# Nanobody variants against ChpC

Target, ChpC: MNQAVIEQDGMSRNTPANPTPDSLTGLLLPLSDRTLLLPNVAVAELIAYRNPQVAAGLPQWYLGQVAWRDLRLPLLSFEAASSGEQQPVLGSSARVVVINALGGRPHVKFLALLVQGIPRSVRLDANLAGTAAPLVALELAAVDIGGETARIPDLAGLEEKLADAGLI

Starting nanobody, numbered sequentially along its chain: QVQLVESGGALVQPGGSLRLSCAASGRAVSSLAIRWYRQAPGKEREWVAYIGSEYIFPLYEDSVKGRFTISRDDARNTVYLQMNSLKPEDTAVYYCAARGSGSSSGKAYWGQGTQVTVSS

Structure prediction before any mutation:
């Protein structure tokens, strides 16, 4: 058992031979028209919304950049990237969620998503119920959790969409 | 880009087991979200199971939960669907699908399918 001699607390993304934890914390990210489900470890920070500068000629889903610590991160609208349509109308509860980038690009370690409220914590375990709900672009699965249907986002795909557009 | 090839379909008796394989090429299976679907004669294609790349438990449609197990072998670049306690209702062509990123964002890549028949 090549990796059985090393125990790790919590979830490990890099160790497919390690057992999955019995449960983990997820976050439900409220968007304007749907809810996303992410594991807590995918989220680096929740920060206040600040208006990005809107630039002509950029995709609708690319809202601009946000300053976070000593970095400038792309601020994206997941629903606009998914639908190909207009940016969502900002609500008074808008926030920004900084997420860990998954693409392995040395200069792209984080991305930012516009959300319409404070994420809620939920417990995830093997009883998480998938649903047959139709999926749209950038959605990997739909699940019933916390009394609602949430979507597991293709964040790697979102990063590739940025790269294909020359924005990263 | 991504190519998927299913194998392992066979004729089995009720209560039997099969393991289906979905061999991927073009990208590492560890970077893909892989889903199994099935289509029975005269019915719409339906989702069966899901395995993601990093952080969500595998998901199953209710009628197969507890009987089917999806898993991934990074060294062989292959996703498996272990099917136990098979029933005649499981008879279908089984397809694996991956959702891609980049220029094919939002598109699904499909295998050709493998036939599973559960009959006495």
């Amino acid at each position: 058992m090549n990796q059985a001699v090393i125990e790790q607390d919590g979830m490990s993304r890099n160790t497919p031979a390690n057992p999955t934890p019995d449960s983990l914390t997820g976050l439900l990210l409220p968007l304007s028209d749907r809810t996303l489900l992410l594991p807590n470890v995918a989220v680096a920070e929740l920060i206040a919304y600040r208006n990005p500068q809107v630039a002509a000629g950029l995709p609708q889903w690319y809202l601009g950049q946000v300053a976070w610590r000593d970095l400038r991160l792309p601020l994206l609208s997941f629903e606009a990237a998914s639908s190909g349509e207009q940016q969502p109308v900002l609500g008074s509860s808008a926030r920004v969620v900084v997420i860990n980038a998954l693409g392995g690009r040395p200069h792209v370690k984080f991305l930012a998503l516009l959300v319409q409220g404070i994420p809620r914590s939920v417990r995830l375990d093997a009883n998480l119920a998938g649903t047959a709900a139709p999926l749209v672009a950038l959605e990997l699965a739909a699940v019933d959790i916390g009394g609602e249907t949430a979507r597991i986002p293709d964040l790697a795909g979102l990063e590739e969409k940025l790269a294909d557009a020359g924005l990263i | 880009q991504v190519q998927l090839v299913e194998s392992g379909g066979a004729l089995v008796q009720p209560g039997g087991s099969l393991r289906l394989s979905c061999a991927a090429s073009g990208r590492a299976v560890s970077s893909l979200a892989i889903r199994w679907y099935r289509q029975a004669p005269g019915k719409e294609r339906e989702w069966v199971a899901y395995i993601g790349s990093e952080y969500i438990f595998p998901l199953y449609e209710d009628s197969v939960k507890g009987r089917f197990t999806i898993s991934r072998d990074d060294a062989r670049n292959t996703v498996y669907l272990q099917m136990n306690s098979l029933k005649p209702e499981d008879t279908a062509v089984y397809y694996c699908a991956a959702r891609g990123s980049g220029s094919s964002s939002g598109k699904a890549y499909w295998g050709q399918g493998t036939q599973v028949t559960v009959s006495s």

All structures and effects on binding are computed predictions, not measurements.

## Variant 1

Q: In the nanobody, CDR2 Phe57 rests against ChpC Thr20, Pro21, Ser23, Leu24 and Leu124–Ala126, while CDR3 Gly106 grazes ChpC Ala137. What do Phe57→Ile and Gly106→Asp do?

A: Predicted affinity decreases sharply, so the starting design remains the parent sequence. No reliable binding pose emerges to show which mutation is responsible.

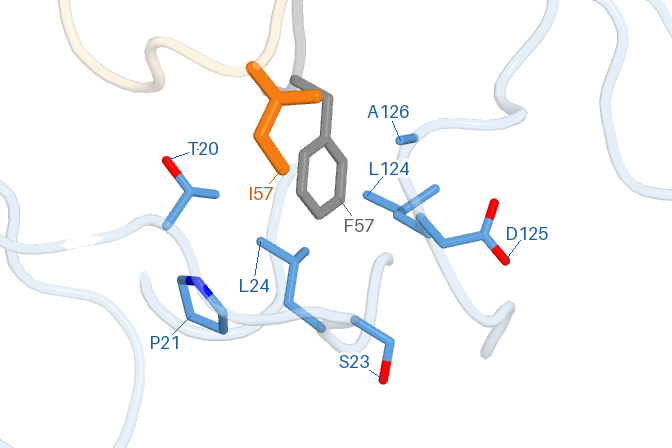
Phe57→Ile overlaid on the parent's pose, with the old side chain gray, the new one orange and ChpC residues, including Leu24 and Leu124, blue. These views use one predicted model apiece and draw its polar contacts as dashes; a bond that most other predictions lack is treated as absent in the text.

## Variant 2

Q: CDR2 Tyr55 contacts ChpC Pro39, and CDR3 Ser101 brushes ChpC Ala156 and Glu160. How does Tyr55→Pro with Ser101→Ile fare?

A: It ranks better and becomes the parent sequence. In a shifted pose, Pro55 meets ChpC Leu24 and Pro39, and Ile101 meets ChpC Leu140. The nanobody's Gly102 backbone now hydrogen-bonds to ChpC Asp154, and its Ser104 reaches ChpC Glu160. Both new side chains find nonpolar partners, so either may contribute.

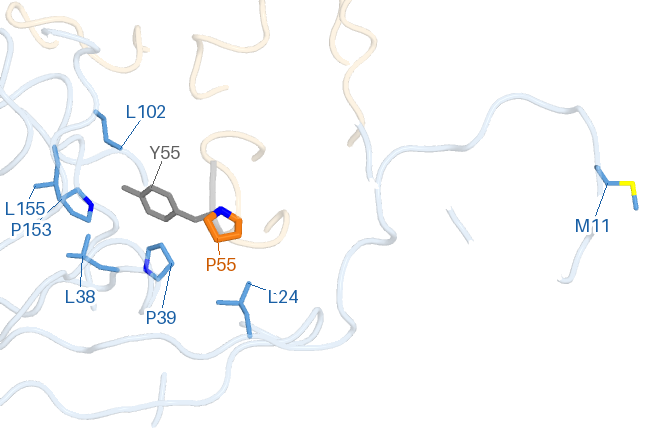
Tyr55→Pro with ChpC residues including Leu24 and Pro39.

## Variant 3

Q: In CDR3, Arg99 hydrogen-bonds to the ChpC backbone at Val136 and Glu139, and the Gly102 backbone bonds to ChpC Asp154. What follows from Arg99→Gly and Gly102→Arg?

A: Predicted affinity is about the same, and the parent sequence stays. The pose shifts, leaving both new residues in only marginal contact. Nanobody Ser104 loses ChpC Glu160 and Asp164, while nanobody Tyr50 gains ChpC Ile152. The contacts do not explain why these losses cost so little.

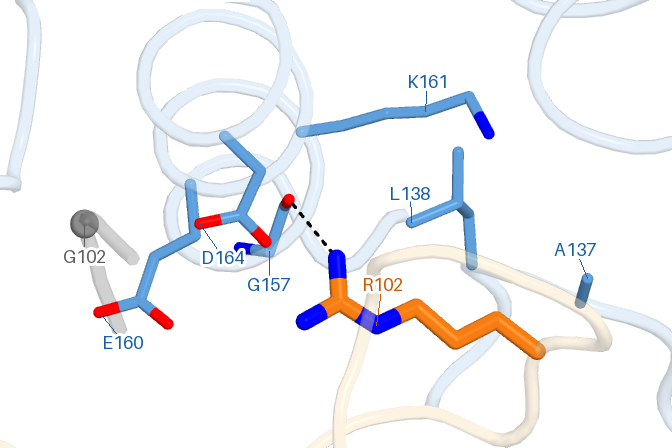
Gly102→Arg near ChpC Gly157, Glu160 and Lys161, with the parent overlaid on the variant's pose.

## Variant 4

Q: In CDR2, Ser53 has no consistent partner, while Phe57 lies against ChpC Asp22–Leu24 and Leu124–Ala126. What is expected of Ser53→Pro and Phe57→Pro?

A: They bring a large predicted gain, and both are carried forward. Pro53 touches ChpC Leu140, and Pro57 sits against ChpC Leu124, Asp125 and Leu128. Nanobody Ile56 gains ChpC Leu124, though nanobody Lys65 loses its bond to the ChpC Asn127 backbone. Proline restricts backbone motion, so the pair may hold CDR2 in a shape that suits this leucine-rich surface.

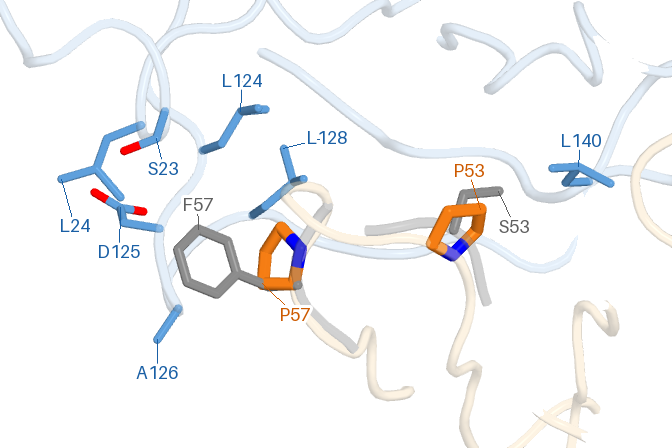
Phe57→Pro and Ser53→Pro with ChpC residues including Leu124, Leu128 and Leu140.

## Variant 5

Q: CDR3 Arg99 bonds to the backbone of ChpC Val136 and Glu139, and neighboring Gly100 grazes ChpC Asp154. How do Arg99→Lys and Gly100→Arg compare?

A: Predicted affinity increases, and both join the parent sequence. Lys99 keeps only the Glu139 bond, Arg100 still just grazes Asp154, and nanobody Lys65 bonds to the ChpC Leu128 backbone. Extra positive charge near acidic target residues may help, though no new salt bridge appears.

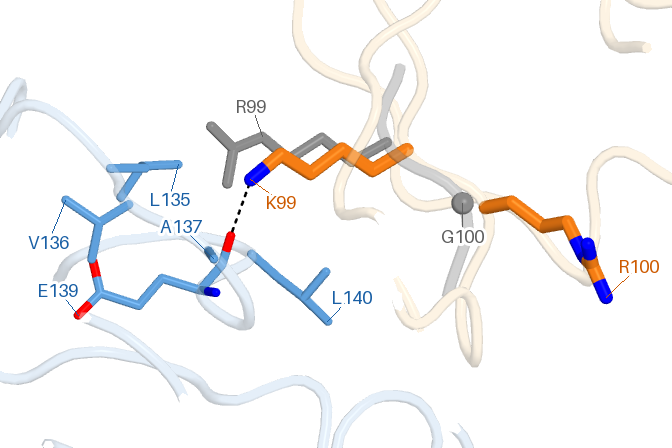
Arg99→Lys and Gly100→Arg with ChpC residues including Val136 and Glu139.

## Variant 6

Q: In CDR2, Tyr50 covers ChpC Leu140 and Ala141, and Leu59 contacts ChpC Leu128, Gly130 and Val143. What happens with Tyr50→Phe and Leu59→Asp?

A: The variant ranks worse and is dropped. The nanobody docks differently, with Phe50 on ChpC Gly166–Ile168 and Asp59 on ChpC His107. Burying a carboxylate in the original nonpolar patch is probably unfavorable, although the missing tyrosine hydroxyl could also matter.

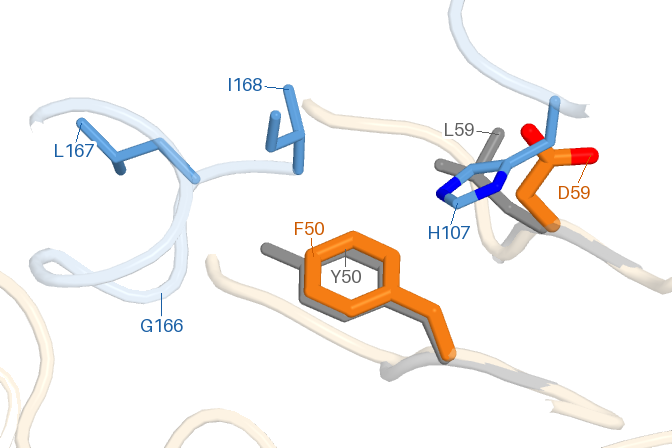
Tyr50→Phe and Leu59→Asp near ChpC His107 and Gly166–Ile168, with the parent overlaid on the variant's pose.

## Variant 7

Q: Nanobody Leu59 sits against ChpC Leu128, Gly130 and Val143, and nanobody Lys99 bonds to the ChpC Glu139 backbone. What about Leu59→Trp with Lys99→Asn?

A: The pair is predicted to diminish binding greatly and is not kept. No dependable pose results. Tryptophan may be too bulky for the patch, and asparagine too short to reach that backbone.

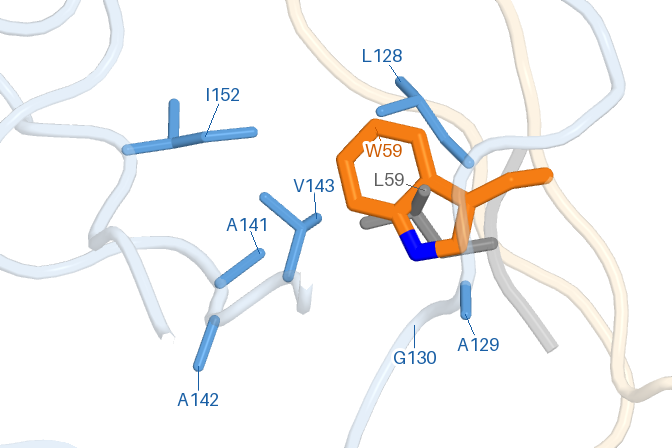
Leu59→Trp with ChpC residues including Leu128, Gly130 and Val143.

## Variant 8

Q: Nanobody Tyr50 rests on ChpC Leu140 and Ala141, and the Gly102 backbone in CDR3 bonds to ChpC Asp154. How do Tyr50→Leu and Gly102→Lys fare?

A: A large predicted loss leaves the parent sequence in place. The pose is uncertain, but leucine may be a poor substitute for a flat ring, and lysine may disturb a loop shape that glycine allows.

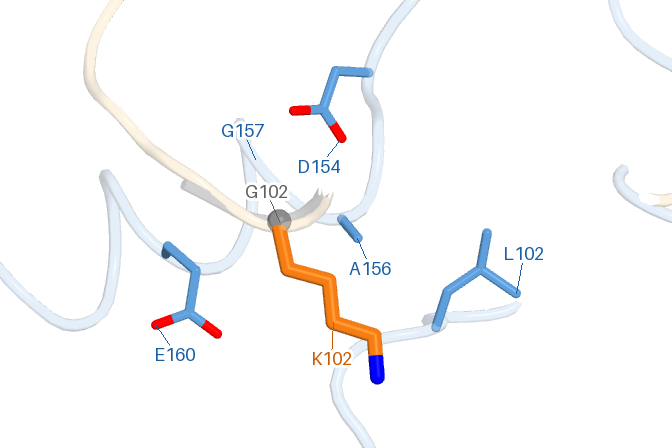
Gly102→Lys with ChpC residues including Asp154 and Glu160.

## Variant 9

Q: CDR2 Glu54 makes no lasting target contact, while CDR3 Lys99 bonds to the ChpC Glu139 backbone. What do Glu54→Pro and Lys99→Arg do?

A: They are expected to reduce affinity, and neither is retained. Pro54 also lacks a steady partner, and Arg99 restores the ChpC Val136 bond alongside the Glu139 one. These contacts do not account for the loss.

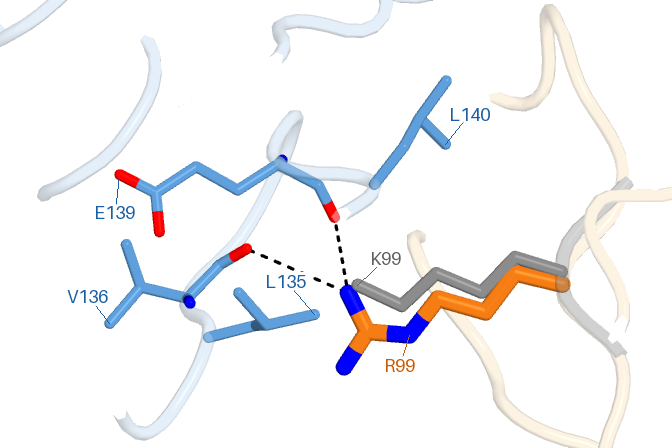
Lys99→Arg with ChpC Leu135, Val136, Glu139 and Leu140.

## Variant 10

Q: Nanobody Leu59 touches ChpC Leu128, Gly130 and Val143, and nanobody Gly102 bonds to ChpC Asp154. Where does Leu59→Pro with Gly102→Ser rank?

A: It ranks far worse and is set aside. Pro59 loses the Gly130 contact, and Ser102 loses the Asp154 bond, merely skimming ChpC Ala156 and Glu160. A new backbone hydrogen bond between nanobody Tyr60 and ChpC Gly130 apparently cannot compensate.

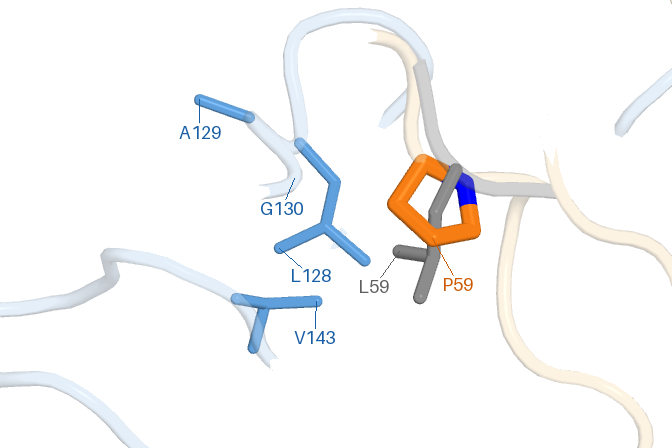
Leu59→Pro near ChpC Leu128–Gly130 and Val143, with the parent overlaid on the variant's pose.

## Variant 11

Q: In the current parent sequence, Pro55 contacts ChpC Leu24, Pro39 and Leu124, while Ile101 only brushes ChpC Asp154. What follows from Pro55→Asp and Ile101→Val?

A: Predicted affinity decreases steeply, so the parent sequence stands. Val101 reaches ChpC Leu140, but Asp55 retains only Pro39. A charged side chain probably suits the two target leucines less well than proline's nonpolar ring.

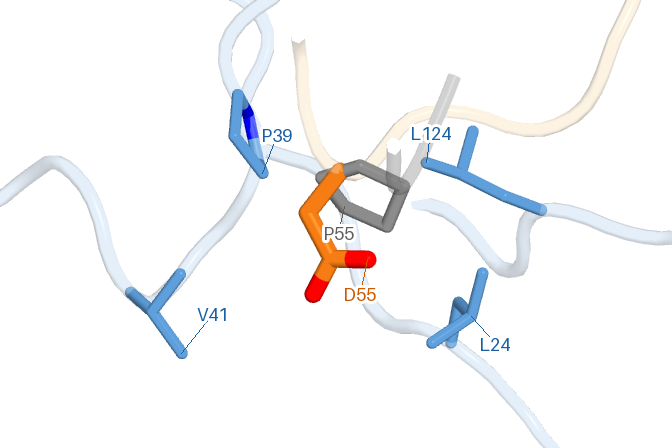
Pro55→Asp with ChpC Leu24, Pro39, Val41 and Leu124.

## Variant 12

Q: Nanobody Tyr50 lies on ChpC Leu140 and Ala141, and nanobody Gly102 bonds to ChpC Asp154. What is the effect of Tyr50→Ile and Gly102→Thr?

A: The predicted loss is large, and both are discarded. The nanobody cannot be placed reliably. Both new side chains branch close to the backbone, which may fit poorly where a flat ring and a flexible glycine sit in the parent.

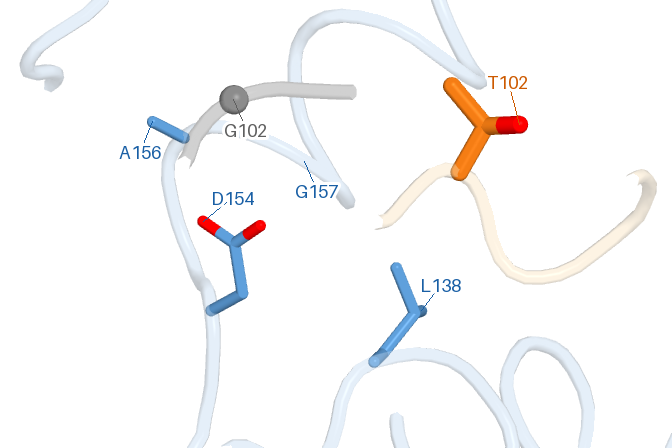
Gly102→Thr overlaid on the parent's pose, with ChpC Leu138, Asp154, Ala156 and Gly157.

## Variant 13

Q: CDR2 Pro55 meets ChpC Leu24, Pro39 and Leu124. CDR3 Ser104 lies against ChpC helix residues Glu160 and Lys161 and hydrogen-bonds to Asp164. How do Pro55→Met and Ser104→Arg fare?

A: They are expected to reduce affinity greatly and are not adopted. Arg104 forms a salt bridge with Asp164 but leaves Glu160 and Lys161. Met55 keeps only Pro39, and nanobody Ile56 loses ChpC Leu124. The lost packing seems to outweigh the new charge pair.

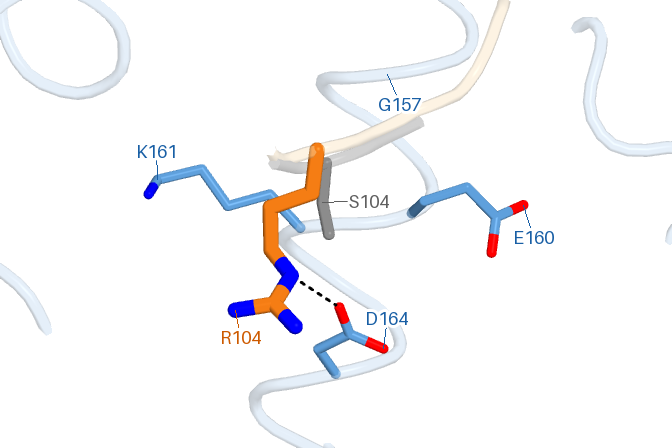
Ser104→Arg with ChpC Gly157, Glu160, Lys161 and Asp164.

## Variant 14

Q: Nanobody Tyr50 contacts ChpC Leu140 and Ala141, and nanobody Leu59 contacts ChpC Leu128, Gly130 and Val143. What happens with Tyr50→Met and Leu59→Ile?

A: The variant ranks far worse, leaving the parent sequence unchanged. Met50 keeps the same partners, while Ile59 trades ChpC Gly130 for Ala129. Nanobody Trp47 loses ChpC Thr131 and Ala132, and nanobody Ile56 loses ChpC Leu37, although other contacts form. Both mutations are hydrophobic, suggesting that shape matters too.

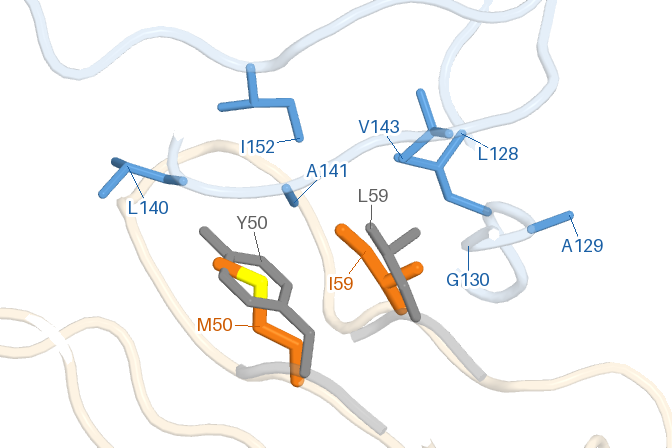
Leu59→Ile and Tyr50→Met with ChpC residues including Leu128, Leu140 and Val143.

## Variant 15

Q: In CDR2, Tyr50 covers ChpC Leu140 and Ala141, and Ile56 nestles among ChpC Leu37, Leu124 and Ile152. What do Tyr50→Lys and Ile56→Arg do?

A: They are predicted to diminish binding severely, and neither is kept. No trustworthy pose emerges, plausibly because both put a charge against nonpolar surface.

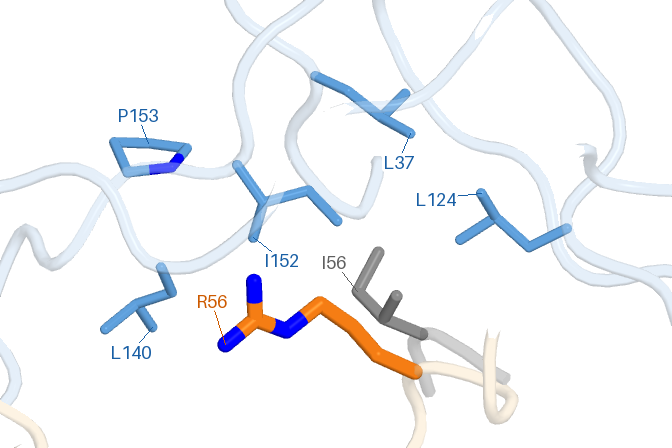
Ile56→Arg overlaid on the parent's pose, with ChpC residues including Leu37, Leu124 and Ile152.

## What ChpC wants from a binder

The best design is variant 5, which ranks far better than the start and carries Ser53→Pro, Tyr55→Pro, Phe57→Pro, Arg99→Lys, Gly100→Arg and Ser101→Ile.

Final sequence: QVQLVESGGALVQPGGSLRLSCAASGRAVSSLAIRWYRQAPGKEREWVAYIGPEPIPPLYEDSVKGRFTISRDDARNTVYLQMNSLKPEDTAVYYCAAKRIGSSSGKAYWGQGTQVTVSS

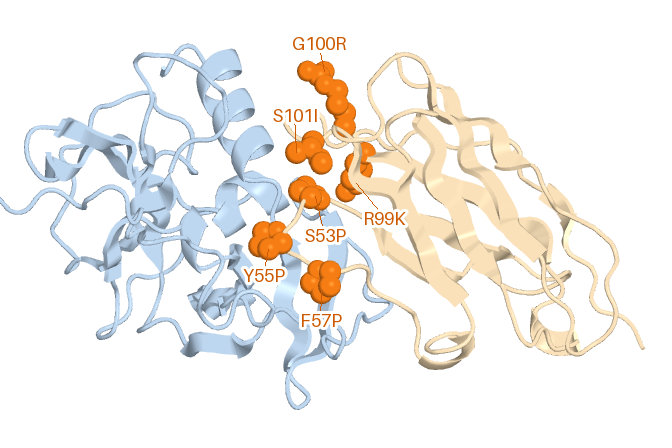
The final complex, with ChpC pale blue, the nanobody pale orange and side chains that differ from the start as orange spheres.

The predictions favor a compact, nonpolar, proline-rich CDR2. Its Pro55, Ile56 and Pro57 cover ChpC Leu24, Leu37, Pro39, Leu124, Leu128 and Ile152, and its Leu59 fits against ChpC Leu128, Gly130 and Val143. The nanobody's aromatic Tyr50 joins its Ala33 and Arg35 around ChpC Leu140, while framework Trp47 covers ChpC Gly130–Ala132.

In CDR3, the favored contacts are more polar: Lys99 bonds to the ChpC Glu139 backbone, and the small Gly102 and Ser104 bond to ChpC Asp154 and Asp164, respectively.

Because mutations come in pairs, their individual effects remain inferences. Still, the predictions argue against charges at nanobody positions 50, 55, 56 and 59, and against assuming that another hydrophobic residue can replace Tyr50, Pro55 or Leu59. Glycine is the safer choice at 102, where no variant with a replacement ranks better.